The target was large ribosomal subunit protein bL17 from Limosilactobacillus fermentum.

Target sequence: MSYRKLGRTSSQRKALLRDLTTSLIVNGSITTTEPRAKEVRKTMDQMITLAKKGDLASRRKAAAFVRNVVADVKEDGDDIKIQSALQNLFEDIAPKYADRNGGYTRILKTMPRRGDGAKMVILELV

Starting minibinder: MIELLEIWIPIPNSDDDDEYYLVILLTYIYKKKGEIYGEFDVFQYDEGADDFIGYIEKNLDFEEALEAVEEYLNQ

Predicted structure:
């Protein structure tokens, strides 16, 4: 049996949190299970805190977590500007919370799903 | 979601400690007057830590990003 590192659970959890947090940045809200929403709240708070600080070390740390995806497309006639999620976090999201220390998200409970009864919630930026 | 360009360039090292990379990220695309421009950031990544450990430069065009990588590798 060849060596097999089973760090997939930790890496898979990190990958899920990266995906969900990036989706929250891009879309302003996500729908997920309540436990996942609480975890994403923590990472989103960390990302906004880094973006508010704005130094190179903070940008480096955020870049390692946030997926490099399109967050916004702005058109002005024939001119186009395509902004990454990292840039959106630092330039658009963080200024909205300049006067706030924490509390950047809210959790809204939805009706329980039929089937497994999972507690589904909406996590959104305030 | 639409992925943006990432280029991962392995950094040779003399040890079997951590694997290191230079990472070029496309972070902005502009189209102005029919011409397309990109802006890039260049980071150093440590695979063992699963984290960026250095920030080389931001707001580069692609040629500048390649020059930054070459300069770093030749130090």
């Amino acid at each position: 049996m060849s060596y097999r590192k089973l760090g997939r659970t930790s890496s898979q959890r990190k990958a899920l949190l990266r995906d969900l947090t990036t989706s929250l940045i891009v879309n302003g809200s996500i729908t997920t299970t309540e436990p996942r929403a609480k975890e994403v709240r923590k990472t989103m708070d960390q990302m906004i805190t880094l973006a508010k600080k704005g130094d190179l070390a903070s940008r480096r740390k955020a870049a390692a977590f946030v997926r490099n995806v399109v967050a916004d497309v702005k058109e002005d006639g024939d001119d186009i500007k395509i902004q990454s999620a990292l840039q959106n976090l630092f330039e658009d999201i963080a200024p909205k919370y300049a006067d706030r220390n924490g509390g950047y998200t809210r959790i809204l409970k939805t009706m329980p799903r039929r089937g497994d009864g999972a507690k589904m919630v909406i996590l959104e930026l305030v | 979601m639409i992925e943006l360009l990432e280029i991962w360039i392995p950094i040779p090292n003399s040890d079997d400690d951590d694997e290191y990379y230079l990472v070029i990220l496309l972070t902005y695309i502009y189209k102005k007057k029919g011409e397309i421009y990109g802006e890039f950031d260049v980071f150093q990544y440590d695979e063992g830590a699963d984290d960026f450990i250095g920030y080389i430069e931001k707001n580069l065009d692609f040629e500048e990003a390649l020059e930054a990588v070459e300069e770093y590798l030749n130090q």

All structures and binding effects here were predicted by a model, so experiments might show something different.

The first step, T to N at position 27 of the binder, ranked worse than the start and was dropped. On the binder's second strand, T27 had hydrogen-bonded through its backbone to target S84, and had both touched and hydrogen-bonded to target Q87. The variant could not be placed reliably. Asparagine is also polar, so the loss of threonine's strand-favoring beta branch may have mattered.

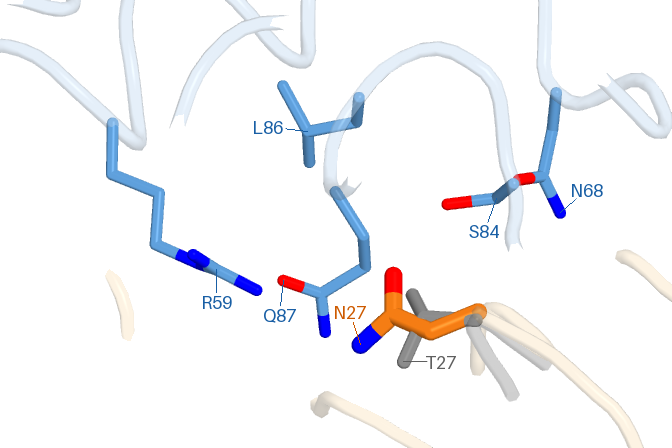
T to N at position 27, overlaid on the earlier pose, with the old side chain gray, the new one orange and target residues, including S84 and Q87, blue. In every panel, a dashed line is a polar contact in that particular model; the discussion ignores those that don't recur across predictions.

With E to G at position 57, the design was expected to be a much stronger binder and became the running best. Neither residue made lasting contact with the target from this fourth-strand site, so the contacts did not explain the gain. Removing a charge or freeing the backbone may have helped indirectly.

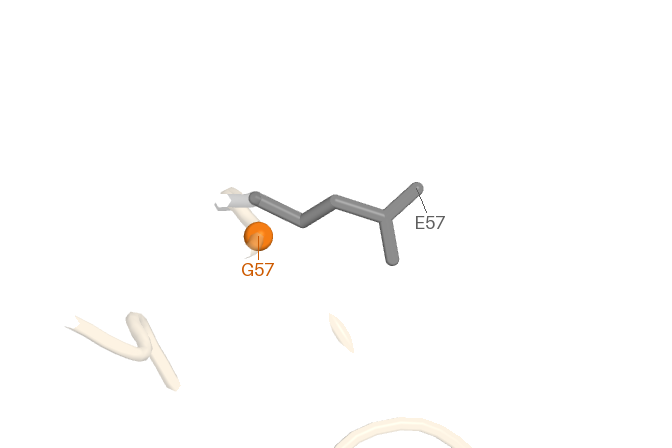
E to G at position 57, with no target residue close enough to draw.

The next step paired T to I at position 27 with Y to R at position 28, and ranked far worse. Binder Y28 had lain against target K81, Q83, Q87 and E91 in the starting complex. The variant had no trustworthy pose. Arginine gave up the aromatic ring and may have brought positive charge near target K81, but the effects of the two substitutions could not be separated.

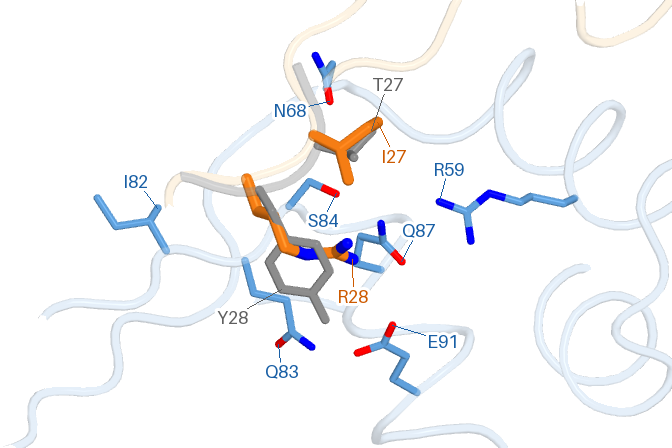
T to I at position 27 and Y to R at position 28, overlaid on the earlier pose near target Q83, S84, Q87 and E91.

Together, L to I at position 4 and I to W at position 29 were predicted to impair binding severely. Binder L4, in the opening loop, had nestled among target N68, V69, V70 and S84, while binder I29 had paired its backbone with target I82. No dependable pose emerged. Either the shifted branch or the bulky indole could have disturbed that fit.

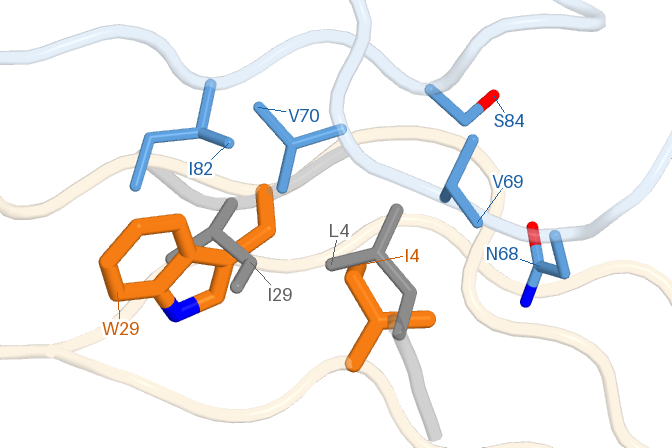
L to I at position 4 and I to W at position 29, overlaid on the earlier pose near target N68, V70 and I82.

Changing Y to A at position 55 ranked better, and the substitution joined G57 in the running best. The fourth-strand tyrosine had rested against target L56, R59 and R60 and hydrogen-bonded to R59. Alanine still reached L56 and R60 on that helix. Elsewhere, binder K58 no longer sat close to the like charge of target R59, and binder D50 gained a backbone hydrogen bond to target K14. These adjustments may have outweighed the loss of the ring.

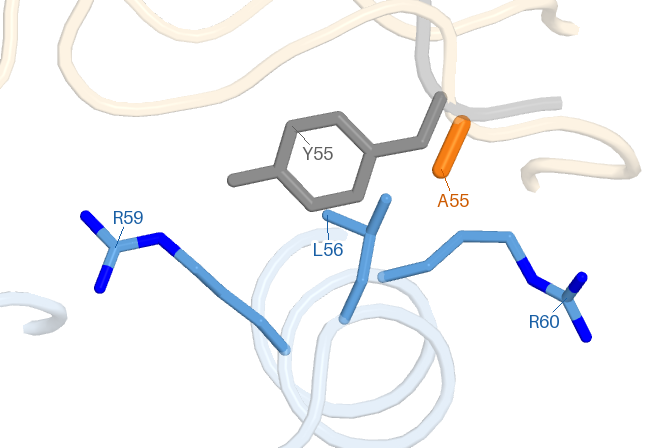
Y to A at position 55, beside target L56, R59 and R60.

A step combining L to H at position 4 with F to W at position 43 left the design far less likely to bind, by the model. Histidine put a polar ring where leucine had met target V69 and V70. Tryptophan enlarged a third-strand side chain that had lain against target R60 and A63. Either could have been responsible, and the new contacts were uncertain.

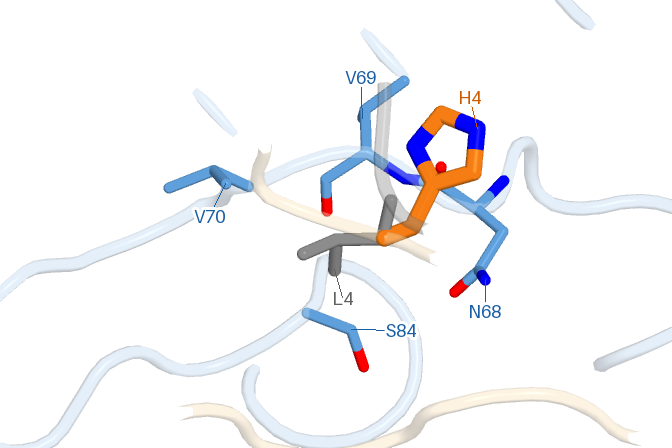
L to H at position 4, overlaid on the earlier pose near target N68, V69, V70 and S84.

On its own, E to V at position 3 ranked far worse. This loop glutamate had only grazed target N68 and V69, yet with valine the model could not settle on a pose. Such light contacts did not account for so large an effect.

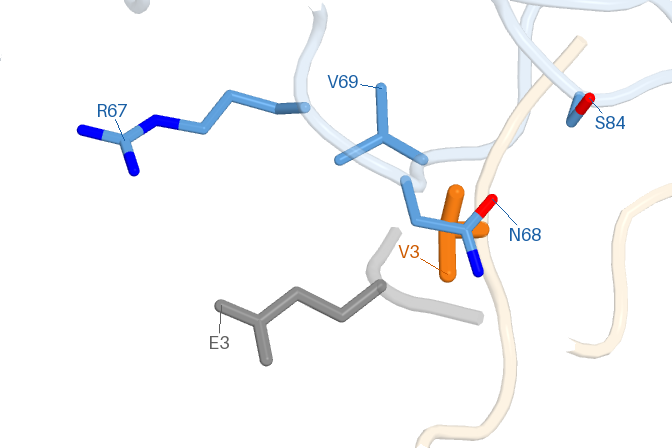
E to V at position 3, overlaid on the earlier pose near target N68 and V69.

The substitution I to M at position 2 left the ranking essentially unchanged and was not kept. Both residues leaned on target V70 and shared a backbone hydrogen bond with it. That bond needs no particular side chain, and either hydrophobic shape apparently covered the valine well enough.

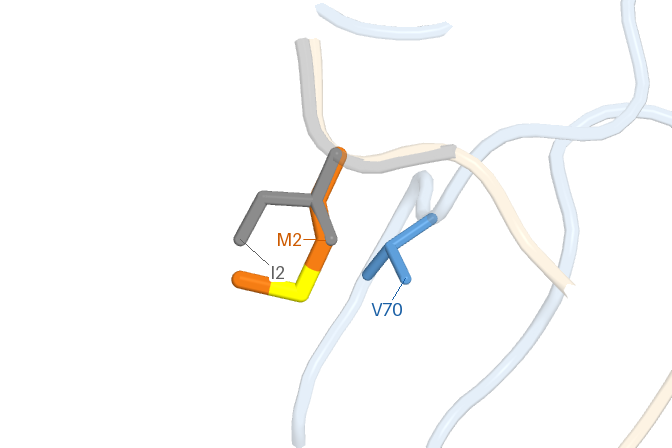
I to M at position 2, beside target V70.

Next, T to V at position 27 was predicted to improve binding and entered the running best. Valine preserved the backbone hydrogen bonds to target S84, and threonine had by then already lost its contact with target Q87. Binder N59 now hydrogen-bonded to that glutamine and binder F43 reached target R59, although the backbone bond from binder D50 to target K14 disappeared. Valine has threonine's shape with a methyl in place of the hydroxyl, which suggested that a small, branched side chain mattered more here than polarity.

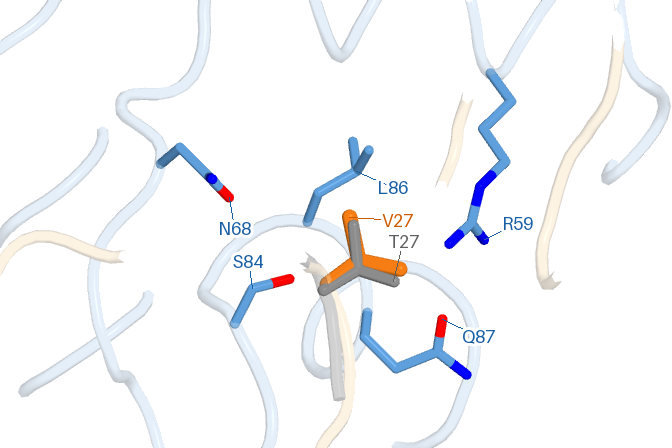
T to V at position 27, near target R59, S84 and Q87.

The design carrying V to K at position 27 and F to Y at position 43 was expected to be a much weaker binder. It gave no reliable pose. A long, positive lysine near target R59 could have been unfavorable, as could a new hydroxyl where the phenyl ring had met the target helix. Neither was tested alone.

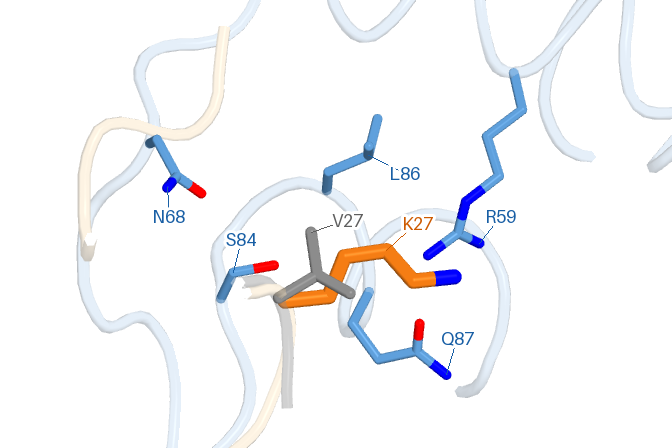
V to K at position 27, overlaid on the earlier pose near target R59, S84 and Q87.

Exchanging L to F at position 26 ranked far worse. Binder L26 had engaged target N68 only through a backbone hydrogen bond, and the variant's placement was uncertain. No lost side-chain contact explained the result, though the larger ring may have disturbed the binder's own packing around its second strand.

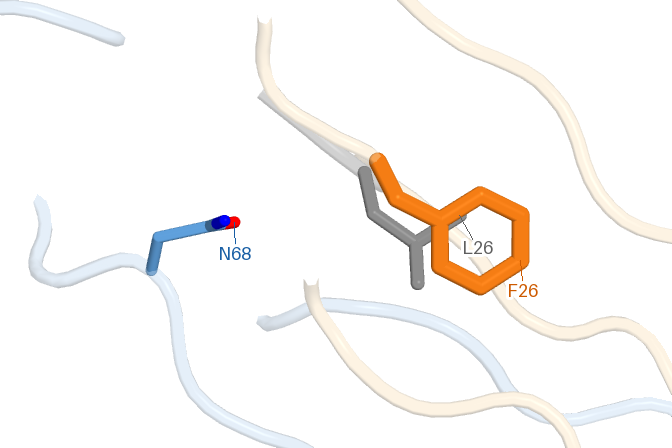
L to F at position 26, overlaid on the earlier pose beside target N68.

With E to K at position 3 and D to I at position 16, the design was far less likely to bind, by the model. Of these loop residues, binder E3 had merely brushed target N68 and V69, and binder D16 had no steady partner on the target. The variant lacked a convincing pose, and the contacts offered no reason. The result echoed the earlier loss of E3, but position 16 could also have contributed.

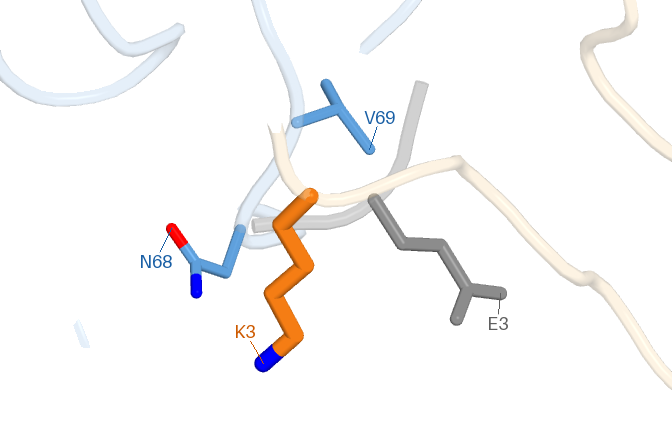
E to K at position 3, near target N68 and V69.

The substitution N to T at position 59 was predicted to impair binding greatly. This binder loop residue had hydrogen-bonded to target Q87 since V27 arrived. Threonine is shorter and lacks the amide, so it may have been unable to make that bond, although no pose was firm enough to show this.

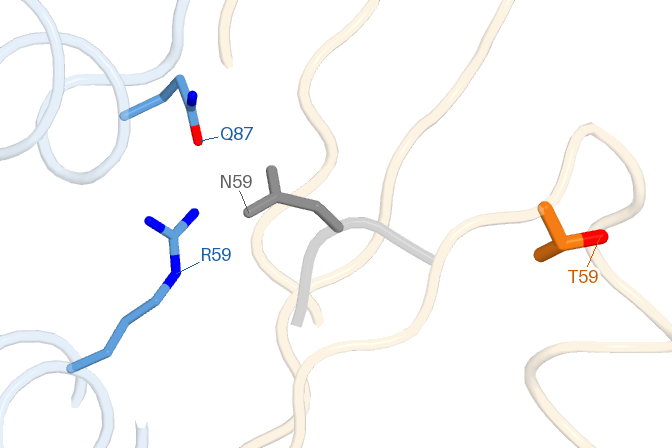
N to T at position 59, overlaid on the earlier pose near target R59 and Q87.

A step joining L to P at position 5 with K to V at position 32 ranked better, and both passed into the running best. Proline gave up leucine's backbone hydrogen bond to target N68 and only skimmed that residue, which binder E6 also stopped touching. Valine settled against target D79, which lysine had scarcely reached. Proline may have stiffened the loop, or valine steadied the strand, but neither could be credited alone.

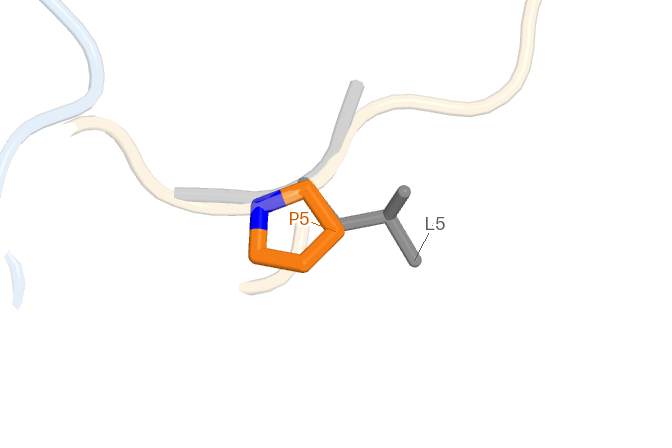
L to P at position 5, with no target residue close enough to draw.

After F to I at position 43, the design was expected to be a far weaker binder. Phenylalanine had spanned target R59, R60 and A63, whereas the variant could not be positioned with confidence. A flat ring can lie along arginine side chains, and the smaller, branched isoleucine probably could not match that surface.

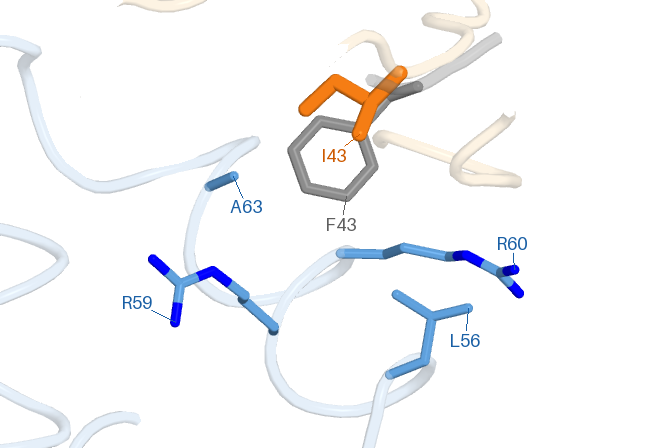
F to I at position 43, near target R59, R60 and A63.

The substitution F to L at position 43 also ranked far worse. Again there was no reliable pose against the target helix. Leucine is hydrophobic without a beta branch, so the shared problem appeared to be the missing ring.

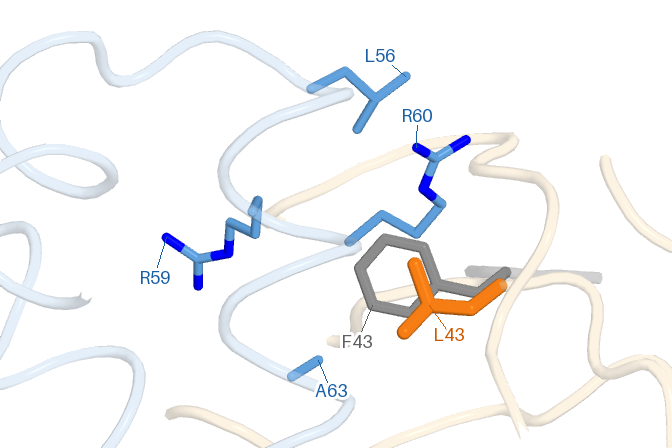
F to L at position 43, near target R59, R60 and A63.

The best design overall carried P5, V27, V32, A55 and G57. It ranked far better than the start, and its interface was predicted with confidence.

Its sequence: MIELPEIWIPIPNSDDDDEYYLVILLVYIYKVKGEIYGEFDVFQYDEGADDFIGAIGKNLDFEEALEAVEEYLNQ

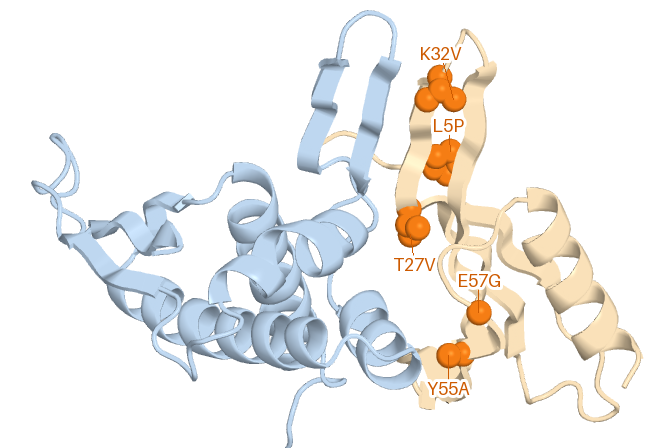
The whole final complex, with the target pale blue, the binder pale orange and side chains that differ from the start as orange spheres.

The predictions favored a binder that paired its backbone with the target's: binder V27, I29 and K31 along target S84, I82 and I80, and binder I2 and L4 along target V70 and N68. Position 27 did best with a small, beta-branched side chain, while position 2 accepted isoleucine or methionine. Against the target helix, the model preferred phenylalanine at binder position 43 and alanine over tyrosine at 55. Binder F52 and the salt bridge from binder D41 to target R59 also lined that face, but were never varied. Asparagine at binder position 59 was favored opposite target Q87, as were binder G57 and the pairing of P5 with V32.

The predictions argued against aliphatic replacements for binder F43, asparagine at 27, phenylalanine at 26 and the replacements tried for E3, despite its slight contact. Changes to binder L4, Y28 and I29 also looked risky, although they were only tried in paired substitutions.